Client: The target is a viral A-type inclusion protein from Sphingobacteriaceae, possibly just one domain: MKKTALLALLAGILYSCSGNSSQETGADTAQTQDEAKQLFSRVIAVHDEVMTYERMILENRAKLDSIAKLDLPSPVKDSAILLSKNLTVAENAMSDWMHKFEPDYSAKSKGEAIKYLTAEESKIKKVDTLTKNAIRASWEFYTKYKK

The starting minibinder is: NDFMEEIRKFAEKSKNPTLSALLELYEELAEEAKKSGGDSEQLIFKMFWLLYLILRIIEKKKQ

Structure prediction before any mutation:
Amino acid sequence: MKKTALLALLAGILYSCSGNSSQETGADTAQTQDEAKQLFSRVIAVHDEVMTYERMILENRAKLDSIAKLDLPSPVKDSAILLSKNLTVAENAMSDWMHKFEPDYSAKSKGEAIKYLTAEESKIKKVDTLTKNAIRASWEFYTKYKK
Amino acid sequence: NDFMEEIRKFAEKSKNPTLSALLELYEELAEEAKKSGGDSEQLIFKMFWLLYLILRIIEKKKQ
């Protein structure tokens, strides 16, 4: 039935042996499929996690802006303003990444795709950390002064 | 959905690995959304972003 993969197998054995002997020791997980595809899926997964925080950014920013309007000491209001700005910075970092991300890794050579996606994974992970930190700091501040 | 069927046909014809990977992810989220009764706002937003990426690739391919 299907193509004569058997014939391709015979031709590929000589090249596979030379390549595999140098790399065979590291292949043990999902590595056997497609490294660029796996990397791409990880980049998407990190992006998707960051997207789950959007509502918390909006809610926490609104809460901080409310505190900034209260009759409180200037250092307290300055902290609320700074924390609100940090939430905006995180949101802008996510929007910027989404705008610049080039999804078609198959338009690149395999080596270029892996290099690109590795860099993009690092960038979106930094956005994830920045966002989580901004949310955590704003929540801790809010709970301190909401009571 | 006729729109998604047209996208699947385009992806098969183009043999673009990225479109295939994006469609796999989209279909996985769609199945999860069915199991949750379609009530997950976050699943819907994730699916929209994947669809946006698919459409950007398709638009660029016309060049």

Consultant: All the structures and binding changes here are computed, not measured.

Client: What happens with N16Q, E41P, Q42M and R56E? The binder's Asn16 hydrogen-bonds to target Asp104 and Ser106, Glu41 pairs with target Arg55, Gln42 touches target Thr52, and Arg56 bonds to the target's Phe101 backbone.

Consultant: Computed binding goes down sharply, and no reliable complex emerges. Proline may disturb the binder's third helix, and glutamate cannot donate Arg56's hydrogen bond, but the causes cannot be separated.

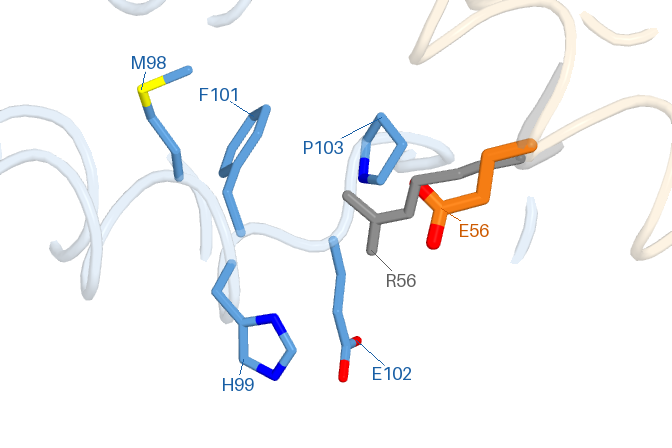
R56E on the parent's pose near target Phe101 and Pro103, with the old side chain gray, the new one orange and target residues blue. In every panel, a dashed line is a polar contact in that particular model; the description keeps to bonds found in a majority of the models.

Client: And T18V? The binder's Thr18 sits against target Phe40, Asp104 and Tyr105, hydrogen-bonding to Asp104, Ser106 and the nearby backbone.

Consultant: That is expected to hurt. The binder shifts, and valine touches only Asp104 and Tyr105, although binder Arg56 gains a bond to the target's His99 backbone. Losing both the hydroxyl's bonds and the Phe40 contact may explain the decline.

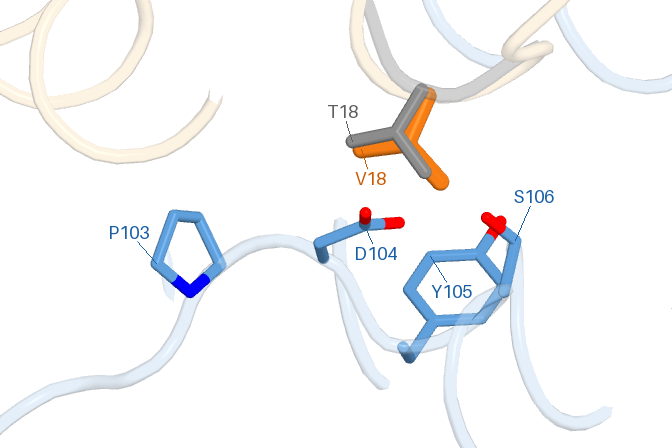
T18V near target Asp104, Tyr105 and Ser106, with the parent overlaid on the new pose.

Client: What about T18E, replacing that same threonine?

Consultant: This variant is far less likely to bind, by the model, and has no dependable pose. A longer, negative side chain probably fits poorly beside the target's acidic Asp104.

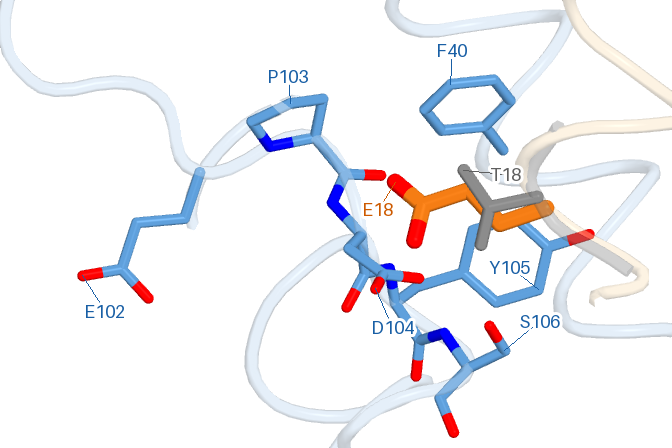
T18E on the parent's pose, near target Phe40 and Asp104.

Client: How does R56H fare, given that arginine's bond to the target's Phe101 backbone?

Consultant: Computed binding hardly changes, so the parent stays. Histidine rests on target Pro103 instead, perhaps compensating for the lost bond.

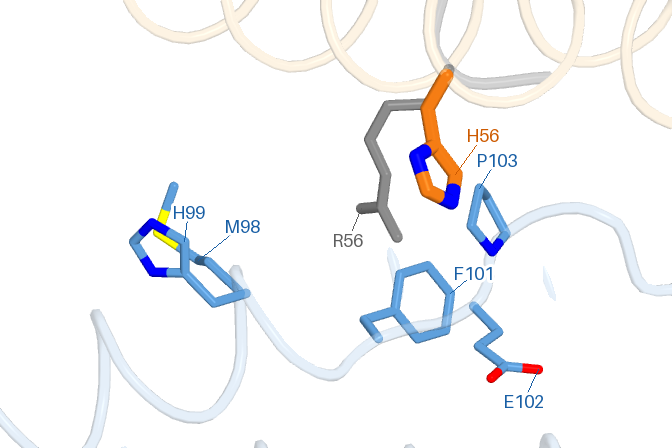
R56H beside target Phe101 and Pro103.

Client: Take A21D, L22M, W49A and L53E. The binder's Ala21 and Leu22 touch target Phe40. Trp49 contacts target Ile44, His47, Trp97, Met98 and Phe101, while Leu53 meets target Phe101 and Pro103.

Consultant: The variant is far inferior by the score, with no credible docking. Removing a large ring and putting charges against hydrophobic surfaces are plausible causes, though none is isolated.

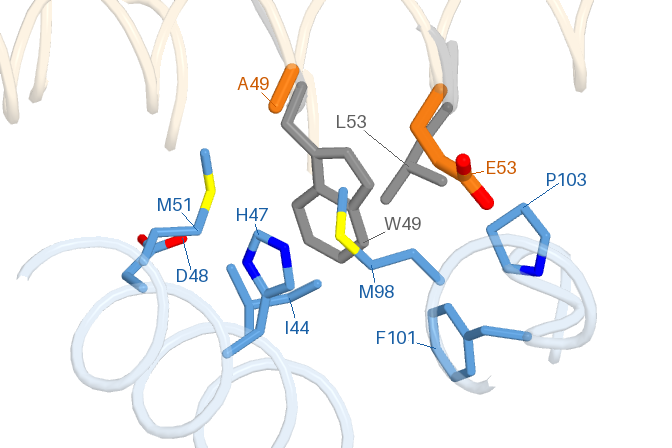
W49A and L53E on the parent's pose, near target Ile44, Met98 and Phe101.

Client: What about A21Q, where the second helix's alanine touches only target Phe40?

Consultant: Computed binding goes up, and this becomes the parent. Glutamine keeps that contact, lies along target Lys37, and hydrogen-bonds to the target's Lys37 backbone, Ser41 and Tyr105. Its length and neutral amide apparently reach polar partners that alanine cannot.

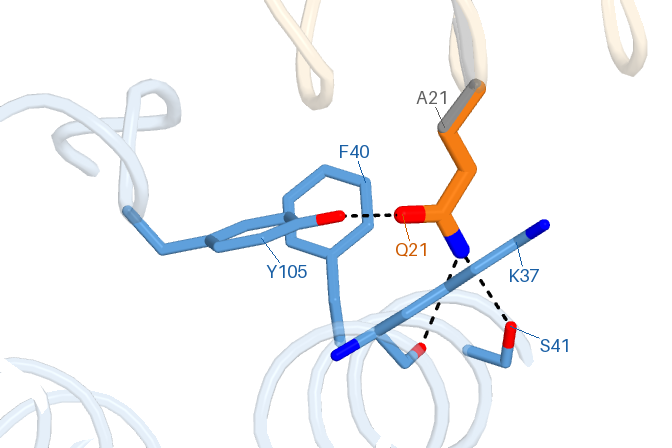
A21Q among target Lys37, Phe40, Ser41 and Tyr105, with the parent overlaid on the new pose.

Client: And Q42S? The binder's Gln42 leans on target Thr52.

Consultant: It comes out level by the score and is not kept. Serine only grazes Thr52, suggesting that contact contributes little.

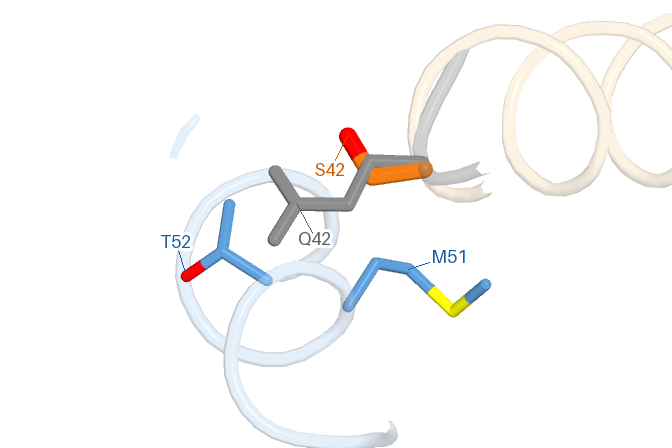
Q42S near target Met51 and Thr52, with the parent overlaid on the new pose.

Client: Consider P17H, E41Q, L53G and I57V. The binder's Pro17 touches target Ser106, Glu41 pairs with target Arg55, Leu53 covers target Phe101 and Pro103, and Ile57 meets target Pro103 and Asp104.

Consultant: Together they are expected to hurt badly, and the model cannot place the binder with confidence. Glycine is a suspect, since it removes a hydrophobic side chain and tends to loosen helices, but the others may contribute.

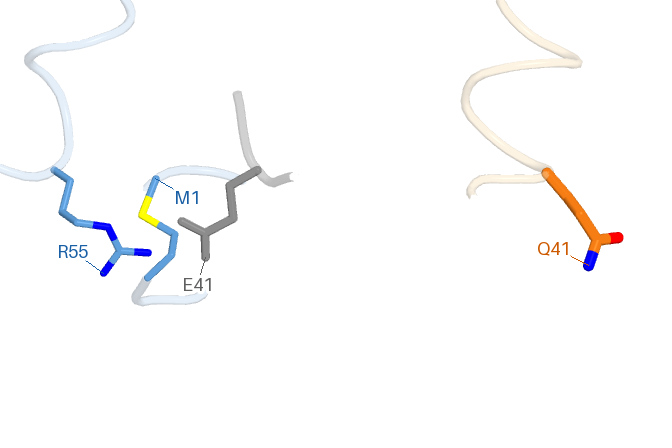
E41Q on the parent's pose, near target Met1 and Arg55.

Client: What of Q21I, F48Y, R56Y and K61D? The binder's Gln21 has its hydrogen-bond network, Phe48 touches target Leu10, Arg56 bonds to the target's Phe101 backbone, and Lys61 pairs with target Asp104.

Consultant: That combination is less likely to bind, by the model. Ile21 touches target Lys37, Phe40 and Tyr105 without hydrogen bonding, Tyr48 finds no lasting partner, and Tyr56 rests on target Pro103. Asp61 brings negative charge near target Asp104, and binder Thr18 loses its bond to the target's Tyr105 backbone. Lost bonds and repulsion may both matter.

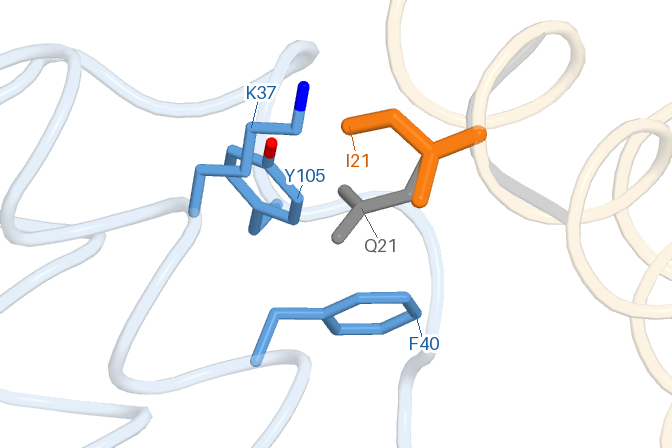
Q21I near target Lys37, Phe40 and Tyr105, with the parent overlaid on the new pose.

Client: How about Q42R, again replacing the glutamine on target Thr52?

Consultant: No real change is predicted, so the parent stands. Arginine still touches Thr52, while binder Phe45 leaves target Met51. This position seems tolerant of short or long polar residues.

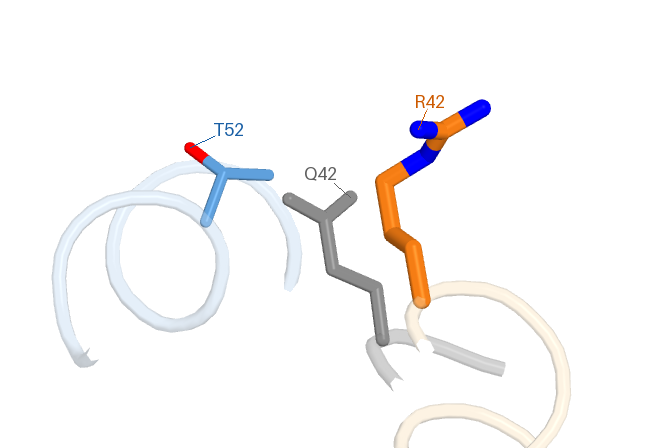
Q42R beside target Thr52.

Client: And W49F? The tryptophan, in the binder's third helix, contacts target Ile44, His47, Trp97, Met98 and Phe101.

Consultant: It is superior by the score and becomes the parent. Phenylalanine keeps those contacts except Phe101. As the binder shifts, its Leu50 reaches target Ile44, and its Tyr52 meets target Met98 and bonds to that residue's backbone. The smaller ring may let the helix seat better, outweighing the lost bond from binder Thr18 to the target's Tyr105 backbone and binder Phe45's lost contact with target Met51.

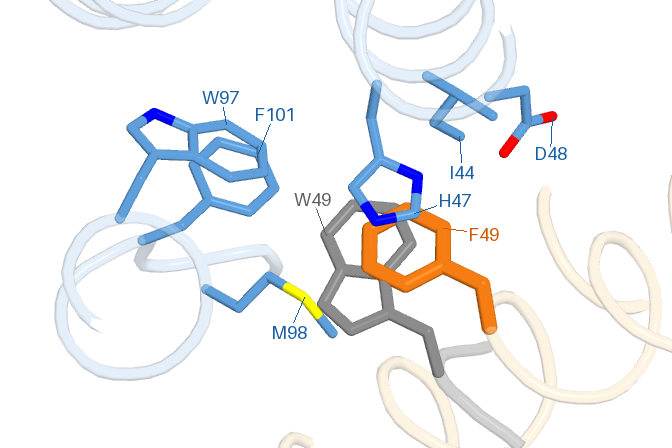
W49F among target Ile44, His47, Trp97 and Met98.

Client: Take P17K, Q21E, F49L and L53A. The binder's Pro17 touches target Ser106, Gln21 and Phe49 hold the contacts just described, and Leu53 now meets target Ile44, Phe101 and Pro103.

Consultant: Computed binding goes down steeply, leaving no trustworthy pose. Shrinking the hydrophobic residues probably leaves gaps, and glutamate lacks glutamine's hydrogen-bond donor, but individual effects are unknown.

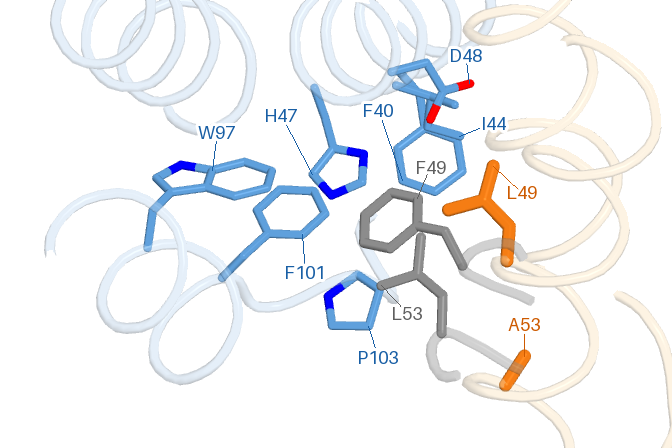
F49L and L53A on the parent's pose, near target Ile44, Trp97 and Phe101.

Client: What does R56K do? The binder's Arg56 now bonds to the backbone of target Met98 and Phe101 and touches Pro103.

Consultant: Computed binding holds steady, and the substitution is not adopted. Lysine keeps those contacts and adds the target's His99 backbone. Either positive side chain seems to suit these carbonyl oxygens.

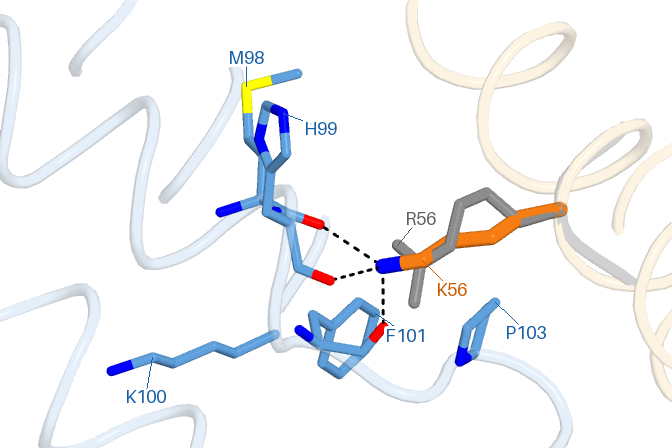
R56K near target Met98, His99 and Phe101, with the parent overlaid on the new pose.

Client: And L25M, F45D, K46R and R56K together? The binder's Leu25 grazes target Ser41 and Ile44, Phe45 has no stable partner, Lys46 touches target Asp48, and Arg56 is as before.

Consultant: This set is expected to help, and all four substitutions enter the parent. Met25 settles against target Ile44, Asp45 brushes target Lys3, Arg46 forms a salt bridge with target Asp48, and Lys56 again adds the target's His99 backbone. The binder's Phe3 also reaches target Leu10 and Leu14, and its Phe48 meets target Leu6. Closer packing and the salt bridge may contribute, but no substitution can take sole credit, and R56K alone is neutral.

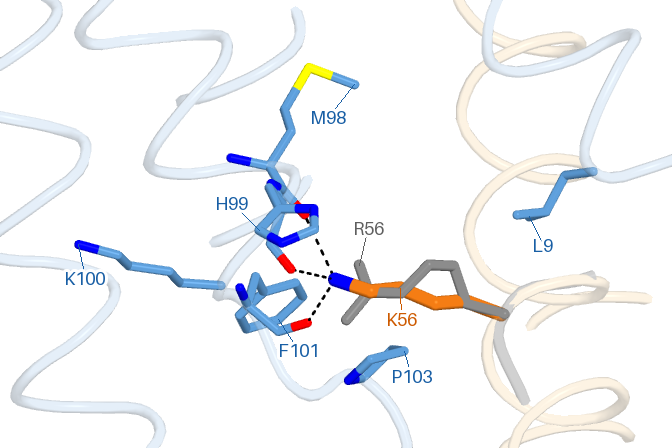
R56K near target Met98, His99, Phe101 and Pro103, with the parent overlaid on the new pose.

Client: What about N16K, R46Y, L50M and I57N? The binder's Asn16 bonds to target Asp104 and Ser106, Arg46 pairs with target Asp48, Leu50 touches target Ile44, and Ile57 meets target Pro103 and Asp104.

Consultant: By the model, the variant is much less likely to bind, and its placement is uncertain. Removing the salt bridge, altering the loop's hydrogen bonding and making position 57 polar could each play a part.

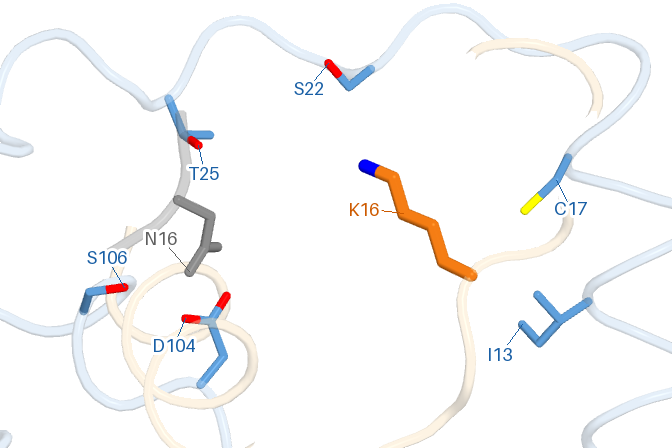
N16K on the parent's pose, near target Asp104 and Ser106.

Client: How does T18V behave in this parent? The binder's Thr18 still touches target Phe40, Asp104 and Tyr105 and bonds to Asp104 and Ser106.

Consultant: Here it is about even by the score, and threonine stays. Valine contacts target Phe40, Tyr105 and Ser106, and binder Lys60 gains a salt bridge to target Glu102. Binder Asn16 loses its bond to target Ser106, and binder Phe3 leaves target Leu10 and Leu14. Retaining Phe40 and adding the bridge may offset the missing hydroxyl this time.

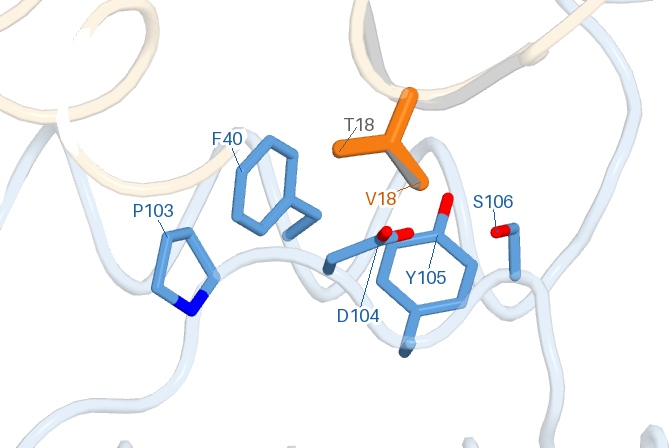
T18V near target Phe40, Tyr105 and Ser106, with the parent overlaid on the new pose.

Client: And K61M, where the binder's lysine forms a salt bridge with target Asp104?

Consultant: It is expected neither to help nor to hurt, and is not retained. Methionine makes no consistent contact, and the binder's Phe3 and Phe48 lose their hold on the target's leucines. The contacts do not explain why this costs so little.

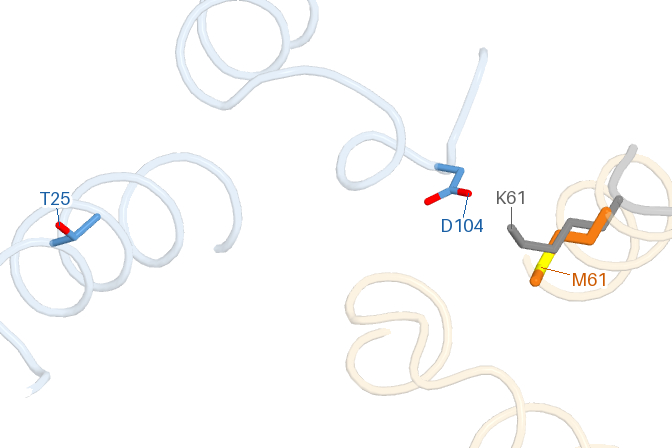
K61M near target Thr25 and Asp104.

Client: What about E41Q alone? The binder's Glu41 pairs with target Arg55.

Consultant: Computed binding is essentially unchanged, so the parent remains. Glutamine has no regular partner, binder Phe3 leaves target Leu10 and Leu14, and binder Leu55 leaves target Leu9. The salt bridge appears dispensable here.

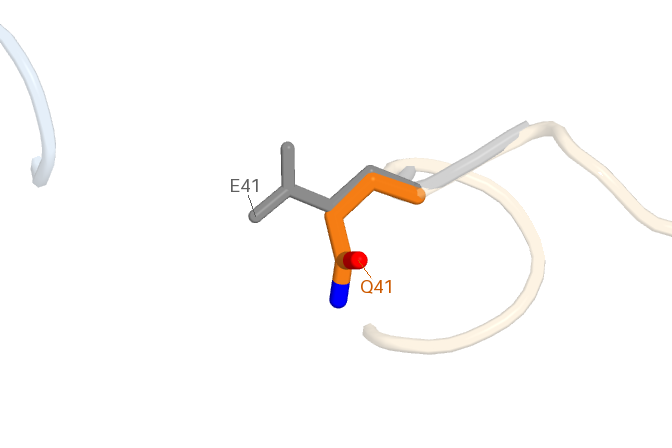
E41Q with the parent overlaid on the new pose, and no target residue near enough to draw.

Client: Which design is best overall?

Consultant: The one carrying A21Q, L25M, F45D, K46R, W49F and R56K. It is far superior to the start by the score, with a confidently predicted interface: NDFMEEIRKFAEKSKNPTLSQLLEMYEELAEEAKKSGGDSEQLIDRMFFLLYLILKIIEKKKQ

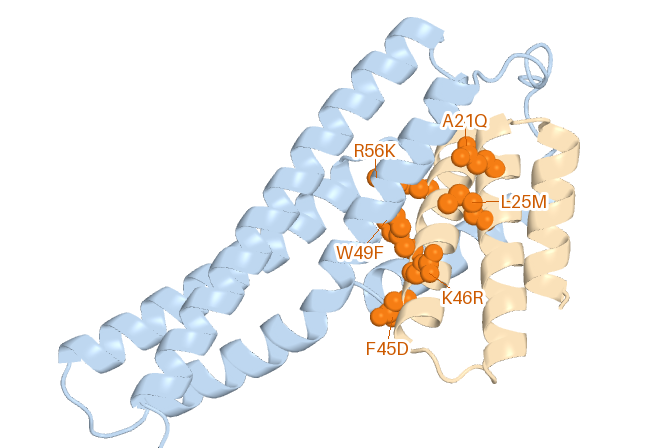
The final complex, with the target pale blue, the binder pale orange and side chains differing from the start as orange spheres.

Client: What does this target want from a binder?

Consultant: The predictions favor a hydrophobic center bordered by hydrogen bonds. The best-supported choices are glutamine at binder position 21, reaching target Lys37, Ser41 and Tyr105, and phenylalanine rather than tryptophan at 49, against target Ile44, His47, Trp97 and Met98.

The binder's Leu22, Met25, Leu50, Leu53 and Ile57 extend that packing across target Phe40, Ile44, Phe101 and Pro103, while its Phe3, Phe48, Tyr52 and Leu55 cover the target's N-terminal leucines. Binder Asn16 and Thr18 suit the target's Asp104 to Ser106 stretch, although valine at 18 is tolerated in one parent. Arginine at binder position 46 complements target Asp48, with support only from a combined variant. Position 56 accepts lysine, arginine or histidine, and 41, 42 and 61 allow some latitude.

The predictions argue most directly against glutamate at binder position 18. Combined variants also suggest avoiding small or charged residues at 53, shrinking the ring at 49 to alanine or leucine, acids at 21, 56 or 61, and proline in the third helix.